# A nanobody interface on the helical face of a STAS domain

The surface covered by the modelled nanobody (VHH) was formed mainly by helices, with a small contribution from loops. It belonged to a STAS domain-containing protein from Nitrosomonadales, of which the sequence below may represent a single domain.

Target sequence: MTQIISEGQRWQVQGDMTMPQVNKLLAQSQALPMADRLEVDLSAVSDVDTATISVLFEWLRRAQDQKCELKFIHFPKNLTSLTTLYGVLDLIPHVAA

Starting nanobody: QVQLVESGGGPVEAGGSLRLSCAASGRISSANAMAWFRQAPGKEREFLSVLIRNIIIDSIADSVKGRFTMSRDPAKITVYLQMNGLKPEDTAVYYCAAGRVTSLSALINASSYDDWGQGTQVTVSS

Co-folded model of the target and the binder:
């Protein structure tokens, strides 16, 4: 049940953010505007893999292009562990869960 | 200084594939990122992919639509760019770059990279 719920300047991502879900997540996010600020809430994310990092990066790239201040909030522990393993956690603008 | 040499470019027919190589030498430990960019005539350099620390991030922008995949040789300081489904719009000079980058948003900026190869020309005929 992977989906994005958009509420004003906040997206809530629900479900898995793994490789099988990447195209769905990107397609859903393309339909959603980025204003001058956006909080991406990851509290309802269940499973992650390295494809998750690619999705976060694409959203950051789009935010930079559109002059949107994007921050990931409620960064879940499994994603913190994954990004720590690859040595890139400190490169991601986030607030821990 | 990191020395970078790209190879593998050349002419190719639309729909074809190419694999670019970038061999790195010199003070490679001074960089934490190696990236591929391209520059078409009259355009700014476009980010394609990066090896940052222990992970590869490929661009998933519409212009490349998952057609370009970066890889590395774990035994060498060499990175590759596999390009499939090539289109005339992919005609550009392809560059390898190296730098020390401290944020994900900085990875896409050419100004973040200190050392550049001379580039390799890719020309896609229709």
């Amino acid at each position: 049940m992977t989906q994005i719920i958009s509420e004003g300047q906040r997206w809530q991502v629900q479900g898995d953010m793994t490789m099988p879900q990447v195209n769905k997540l990107l397609a859903q996010s393309q339909a959603l505007p980025m204003a001058d600020r956006l909080e991406v809430d990851l509290s309802a994310v269940s499973d992650v893999d390295t494809a998750t990092i690619s999705v976060l990066f694409e959203w950051l790239r789009r935010a930079q292009d559109q002059k949107c201040e994007l921050k990931f909030i409620h960064f879940p522990k499994n994603l913190t562990s994954l990004t720590t393993l690859y040595g890139v956690l400190d490169l991601i603008p986030h607030v821990a869960a | 200084q990191v020395q970078l040499v790209e190879s593998g470019g050349g002419p190719v027919e639309a729909g074809g594939s190419l694999r670019l190589s970038c061999a790195a030498s010199g003070r490679i430990s001074s960089a934490n990122a190696m990236a591929w960019f391209r520059q078409a005539p009259g355009k700014e350099r476009e980010f394609l992919s990066v090896l940052i620390r222990n992970i590869i991030i490929d661009s998933i922008a519409d212009s490349v639509k998952g057609r370009f995949t970066m890889s590395r040789d774990p035994a060498k300081i060499t990175v590759y760019l596999q390009m499939n489904g090539l289109k005339p719009e992919d005609t550009a000079v392809y560059y390898c770059a190296a730098g020390r980058v401290t944020s994900l948003s900085a990875l896409i900026n050419a100004s973040s990279y200190d050392d550049w190869g001379q580039g390799t020309q890719v020309t896609v005929s229709s």

All structures and effects on binding were computed rather than measured, and they may be mistaken. Residues were numbered sequentially along each chain, without an antibody numbering scheme. At each step, a script made substitutions in the current lead, the best binder up to that point, and the variant was compared with that lead.

## The CDR2 and CDR3 loops

The first step combined p.Ile57Val in CDR2 with p.Thr102Asn in CDR3. Neither original residue had assignable contacts, because the starting nanobody could not be placed reliably on the target. The pair was predicted to be harmful. The variant's placement was also uncertain, leaving no structural explanation.

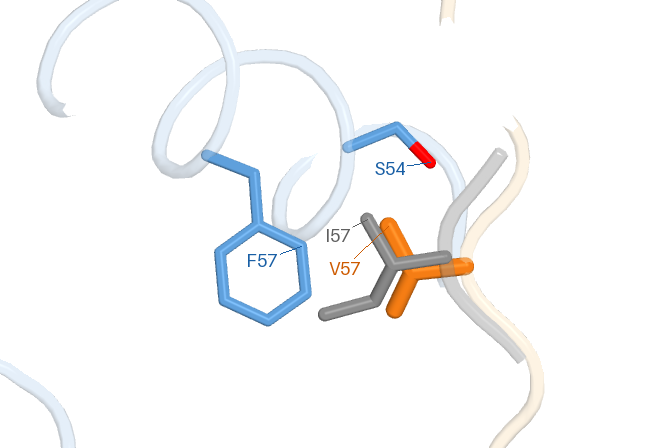
The p.Ile57Val site, with the old side chain in gray, the new one in orange, and target Ser54 and Phe57 in blue. Dashes in these pictures mark polar contacts in a single prediction; only those that persist from model to model count as bonds in the text.

Again from the starting sequence, p.Arg53Leu in CDR2 and p.Ser103Phe in CDR3 replaced polar residues of unknown contacts with hydrophobic ones. This variant came out behind in the prediction. It still lacked a dependable binding mode, and the starting design was retained.

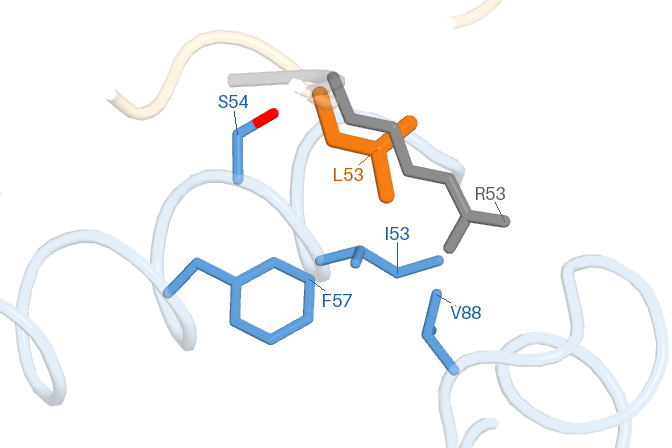
The p.Arg53Leu site near target Ile53, Ser54, Phe57 and Val88, with the old binder laid onto the new pose.

The next step exchanged two isoleucines, likewise without defined partners, through p.Ile55Phe in CDR2 and p.Ile108Phe in CDR3. The variant was predicted to bind far more tightly and became the current lead. A well-defined complex now appeared, in which binder Phe55 lay against target Ile53, Ser54, Phe57 and Tyr86, while binder Phe108 rested on target Arg61. The first ring plausibly filled a largely nonpolar patch, and the second offered a flat face to the arginine, although their contributions could not be separated.

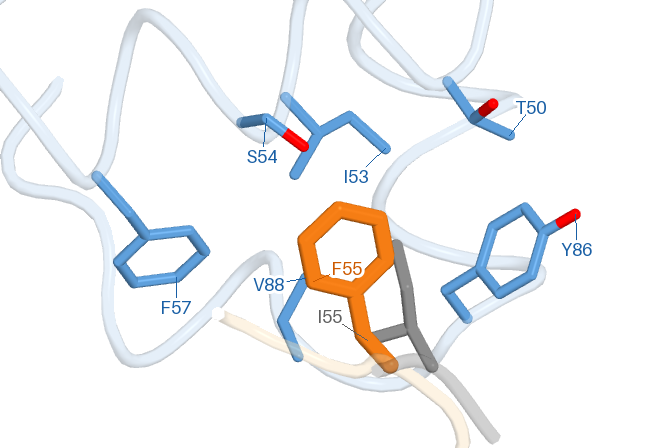
The p.Ile55Phe site among target Thr50, Ile53, Ser54, Phe57, Tyr86 and Val88.

## Around target Arg61 and Tyr86

Both p.Ser59Thr in CDR2 and p.Phe108Leu altered partners of target Arg61, which had formed a hydrogen bond with the serine and lain against the phenylalanine. The combination was computed to be unfavorable. Binder Thr59 had no consistent partner, whereas Leu108 touched target Phe57 and Arg61. Contacts also shifted elsewhere, and the backbone hydrogen bond between binder Ser105 and target Gln64 disappeared. The lost hydrogen bonds or the missing ring may have outweighed the new packing.

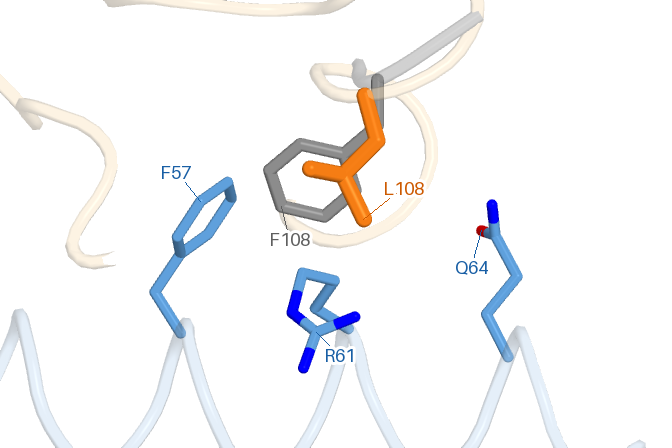
The p.Phe108Leu site beside target Phe57, Arg61 and Gln64.

In the following step, p.Phe55Tyr added a hydroxyl to the ring seated against target Ile53, Ser54, Phe57 and Tyr86, while p.Ser103Gly trimmed a residue that grazed target Leu91. The design came out far behind in the prediction. Binder Tyr55 formed hydrogen bonds to target Ser54 and the backbone of target Thr50, but no longer packed against target Phe57. Accommodating the hydroxyl may have displaced the ring and cost more than those bonds returned, though added flexibility from the glycine could also have mattered.

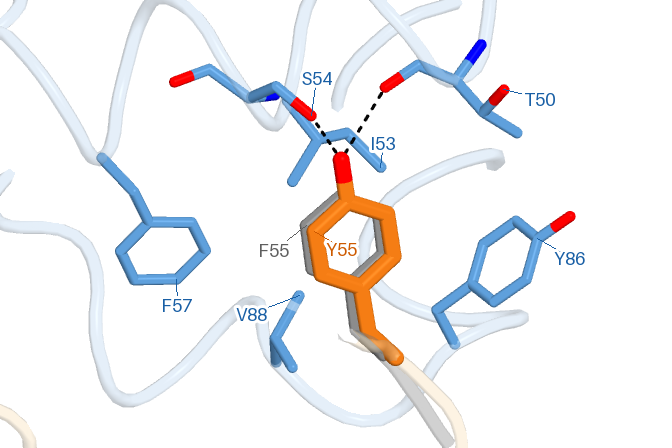
The p.Phe55Tyr site with target Thr50, Ile53, Ser54, Phe57, Tyr86 and Val88.

## Around target Leu91 and Phe57

Binder Ile52 in CDR2 rested against target Leu91, and binder Ser105 in CDR3 shared a backbone hydrogen bond with target Gln64. Shortening both, through p.Ile52Val and p.Ser105Gly, was predicted to be harmless but brought no gain, so the lead stood. The valine only brushed target Tyr86, Val88 and Leu91, and some packing elsewhere was lost. The glycine preserved the backbone hydrogen bond, which evidently did not require the serine side chain.

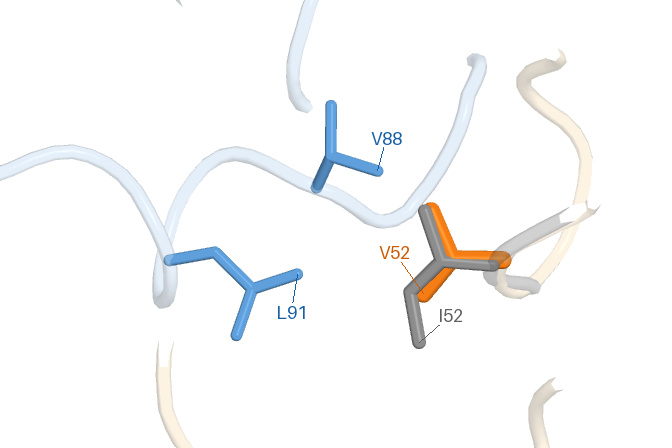
The p.Ile52Val site next to target Val88 and Leu91.

Next, p.Ile52Leu reshaped the same partner of target Leu91, alongside p.Ala106Gly at a CDR3 position with no persistent contact. Binding was predicted to be much weaker, and the nanobody could no longer be positioned with confidence. The different branching of leucine may have fitted poorly, or the glycine may have loosened the loop, but there were no reliable contacts from which to judge.

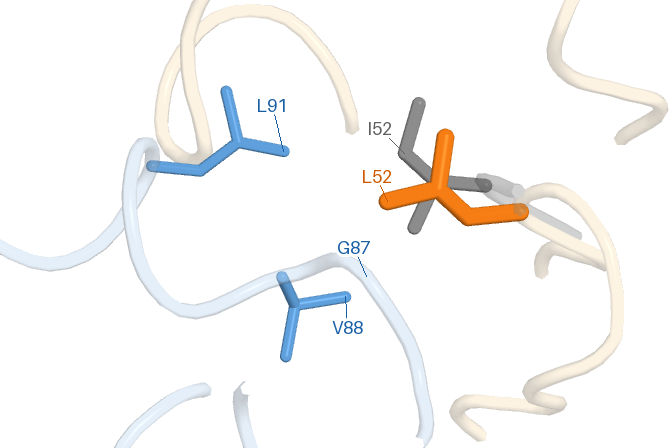
The p.Ile52Leu site with target Gly87, Val88 and Leu91.

Within CDR3, p.Ser103Lys put a positive charge at the fringe of target Leu91, and p.Leu107Tyr replaced a side chain packed against target Phe57. Together they were computed to be unfavorable. The lysine remained marginal, and the tyrosine traded that packing for a hydrogen bond to the backbone of target Phe57. The binder gained contacts with target Gln64 but lost packing against target Leu26, Arg61 and Leu91, suggesting that the new interactions were a poor exchange for the earlier fit.

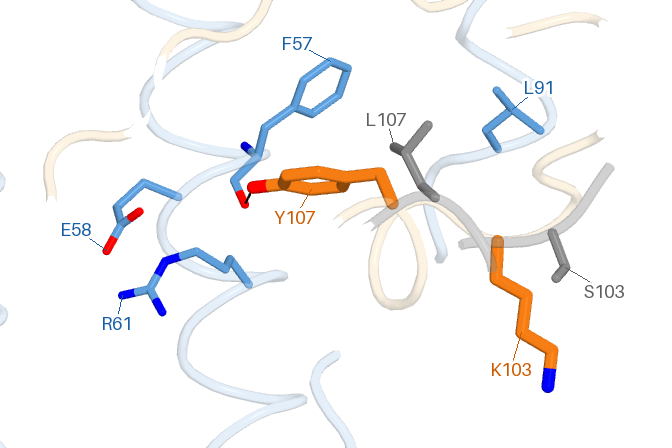
The p.Leu107Tyr and p.Ser103Lys sites with target Phe57, Glu58, Arg61 and Leu91.

## CDR2 and the target segment around Gly87

The adjacent substitutions p.Asn54Arg and p.Phe55Ile changed two residues lying against target Tyr86, of which the phenylalanine also met target Ile53, Ser54 and Phe57. The variant came out behind in the prediction. Binder Arg54 kept the packing on target Tyr86 and added hydrogen bonds to the backbone of target Leu85 and Tyr86. Binder Ile55 reached target Thr50, Ile53 and Tyr86, but not Ser54 or Phe57. Loss of the ring was a plausible cause, although CDR3 also lost contacts with target Gln64 and Pro93.

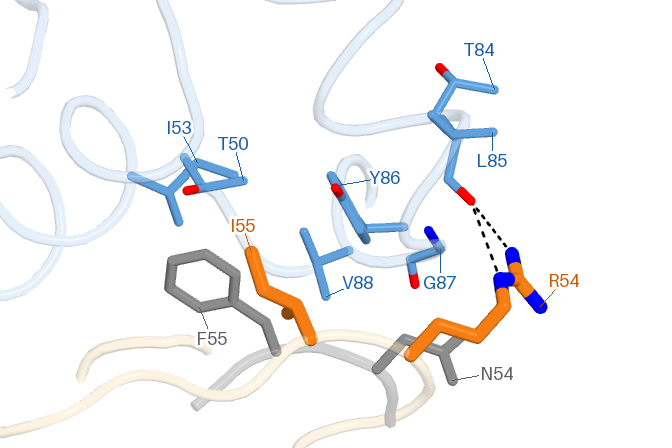
The p.Phe55Ile and p.Asn54Arg sites with target Thr50, Ile53 and Thr84 through Val88.

The substitutions p.Arg53Leu and p.Phe55Arg were then tried together. Binder Arg53 had made a salt bridge with target Asp90, a hydrogen bond to the backbone of target Gly87 and a contact with target Leu91, while binder Phe55 occupied the patch around target Phe57 and Tyr86. The pair was predicted to be very harmful, and no trustworthy complex remained. A charge in that nonpolar patch would probably have been costly, as might the removal of the polar contacts at binder position 53.

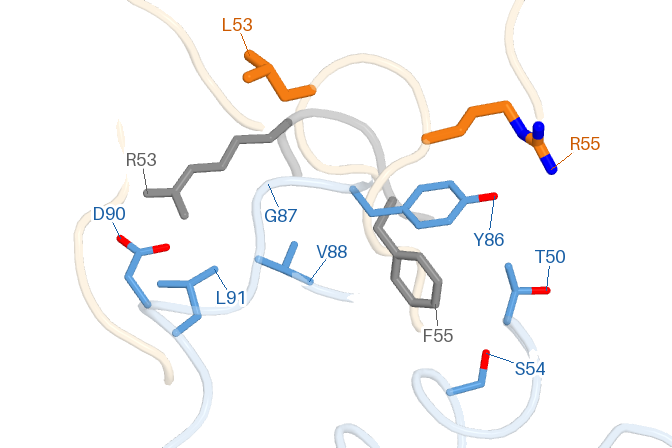
The p.Phe55Arg and p.Arg53Leu variant laid onto the earlier design's pose, near target Thr50, Ser54, Tyr86, Gly87, Asp90 and Leu91.

Another step paired p.Asn54Met, at the contact with target Tyr86, and p.Ser105Thr, at the backbone hydrogen bond with target Gln64. The variant came out level in the prediction and was not carried forward. Both interactions persisted, suggesting that neither depended closely on the original side chain.

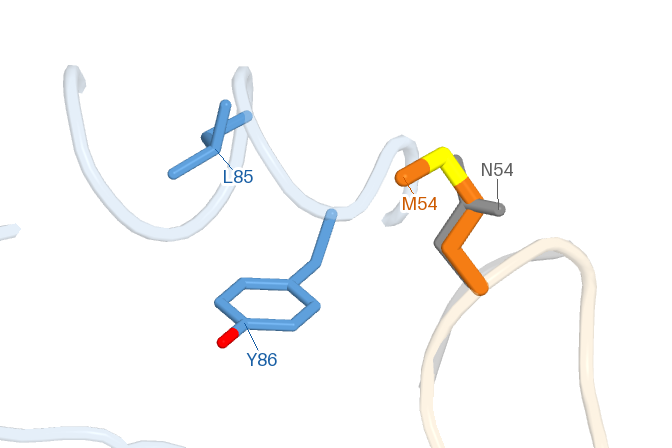
The p.Asn54Met site beside target Leu85 and Tyr86.

With p.Arg53Ser and p.Asn54Arg, the binder's arginine moved one position along CDR2. The old residue 53 had engaged target Gly87, Asp90 and Leu91, and the asparagine had touched target Tyr86. This change was predicted to be helpful, and the variant became the current lead. Binder Ser53 gave up the salt bridge but lay against target Gly87 and kept the hydrogen bond to its backbone. Binder Arg54 again bonded to the backbone of target Leu85 and Tyr86, in the latter case through its own main chain. Closer pairing with the target backbone may have more than repaid the salt bridge, and the result pointed to p.Phe55Ile as the likelier liability in the earlier Arg54 variant.

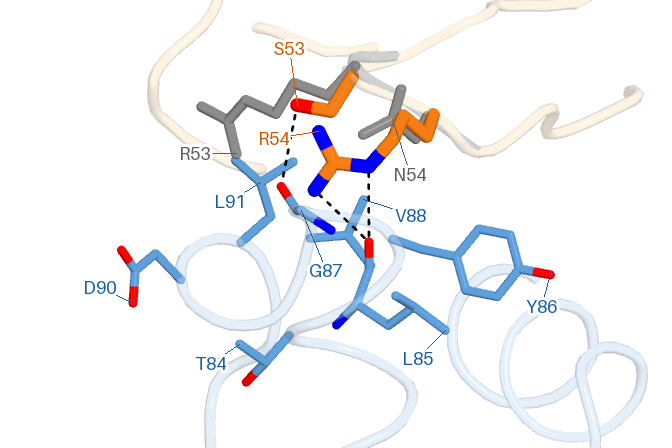
The p.Arg53Ser and p.Asn54Arg sites with target Thr84 through Val88, Asp90 and Leu91.

## CDR3 and the interface rim

On this lead, p.Thr102Leu enlarged a residue that skimmed target Leu91, and p.Leu107Asn made a partner of target Phe57 polar. The result was computed to be strongly unfavorable, with no reliable placement of the nanobody. As with the earlier tyrosine at binder position 107, losing the leucine's nonpolar fit was a reasonable explanation, but neither step isolated it.

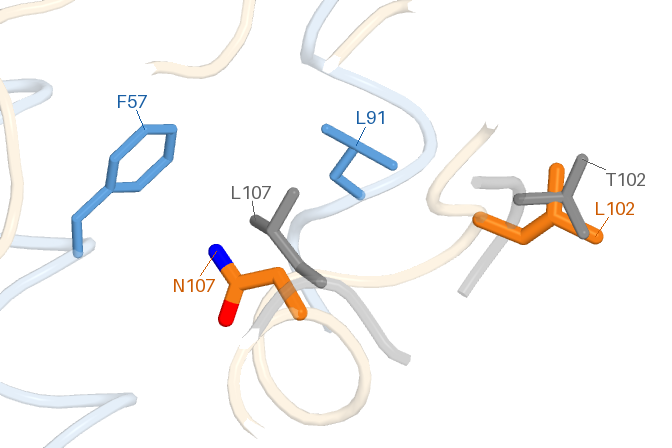
The p.Thr102Leu and p.Leu107Asn sites with target Phe57 and Leu91.

Two earlier substitutions were then combined: p.Ser105Gly at the backbone link to target Gln64, and p.Phe108Leu at the ring lying on target Arg61. This variant was predicted to bind much more weakly. Both local contacts survived, but binder Leu104 left target Pro93 and met target Arg61, while binder framework residues Phe47 and Ile60 lost target Arg61 and Glu58, respectively. Both Leu108 variants had thus fallen behind, suggesting that the ring helped to seat the binder, perhaps especially when a glycine made the loop more flexible.

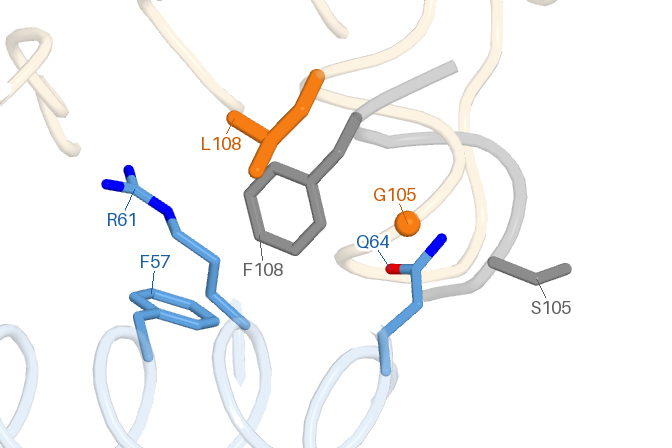
The p.Phe108Leu and p.Ser105Gly sites with target Phe57, Arg61 and Gln64.

The substitutions p.Ser103Glu and p.Ser112Gly replaced two CDR3 serines, the first in glancing contact with target Leu91 and the second without a regular partner. The design came out ahead in the prediction and was adopted as the current lead. The glutamate still only grazed target Leu91 and the glycine gained no partner, so the contacts did not explain the gain. An effect on overall charge or loop conformation was possible.

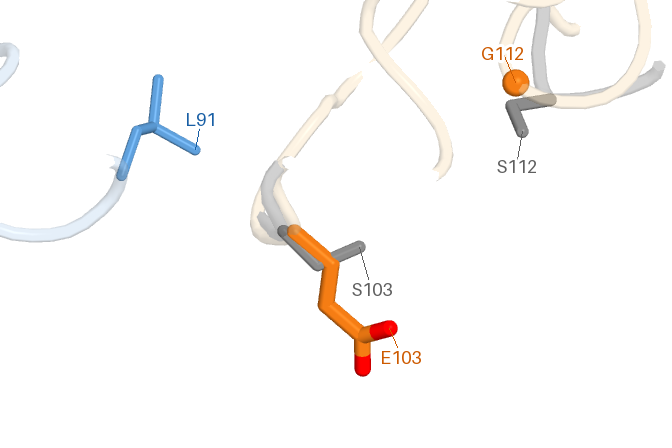
The p.Ser103Glu and p.Ser112Gly sites, shown with target Leu91.

The pairing of p.Ile28Thr in CDR1 with p.Ala106Gly in CDR3 altered residues that had no lasting contact with the target. It was predicted to be harmless, with essentially no change, and the lead was kept. Neither new residue engaged the target. Tolerance of this glycine suggested that p.Ile52Leu had driven the earlier loss in which both appeared, although the surrounding sequence had since changed.

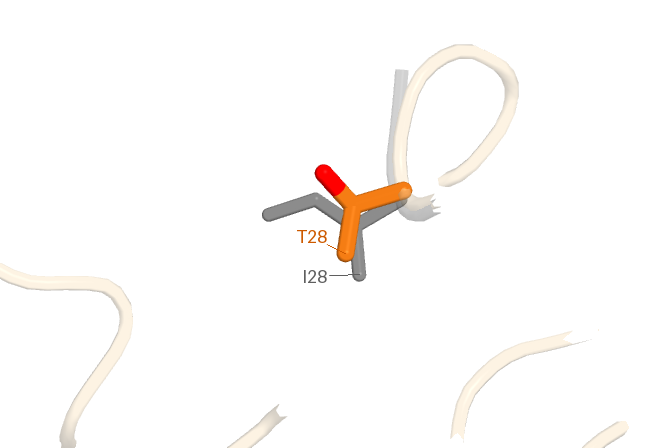
The p.Ile28Thr site, with no target residue close enough to be drawn.

## The assembled interface

The best design overall carried p.Arg53Ser, p.Asn54Arg, p.Ile55Phe, p.Ser103Glu, p.Ile108Phe and p.Ser112Gly. It had a confidently modelled interface and was predicted to bind far more tightly than the starting nanobody.

Final nanobody: QVQLVESGGGPVEAGGSLRLSCAASGRISSANAMAWFRQAPGKEREFLSVLISRFIIDSIADSVKGRFTMSRDPAKITVYLQMNGLKPEDTAVYYCAAGRVTELSALFNASGYDDWGQGTQVTVSS

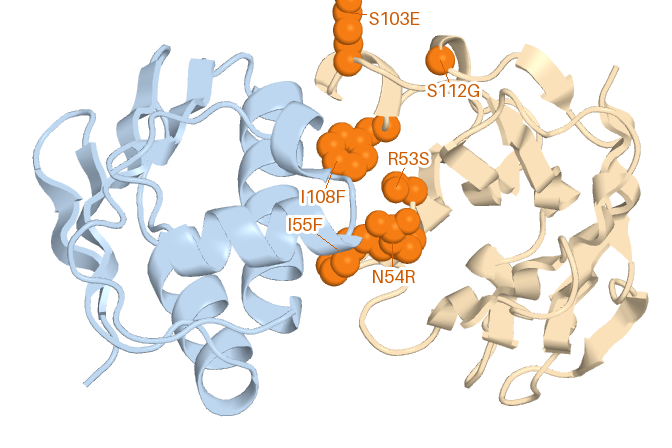
The whole final complex, with the target in pale blue, the binder in pale orange and the side chains that differ from the start as orange spheres.

The predictions favored a nonpolar core, with binder Phe55 against target Ile53, Ser54, Phe57 and Tyr86. Binder Ile57, Leu104 and Leu107 also gathered around target Phe57, and Leu104 extended to target Leu60 and Pro93. Around this core, binder Ile52 covered target Val88 and Leu91, binder Ile60 met target Leu26 and Glu58, and the ring of binder Phe108 lay on target Arg61. The preferred polar arrangement was a small serine at binder position 53 with an arginine at 54, bonded in the final model to the backbone of target Leu85 and Tyr86. Binder Glu103 and Gly112 were favored as a pair, for reasons that remained unclear.

With the caution that every substitution was tested alongside another, the predictions argued against tyrosine, isoleucine or arginine at binder position 55, polar groups at 107, and leucine at 52 or 108. They favored added hydrogen bonds only where the nonpolar packing around target Phe57 was preserved.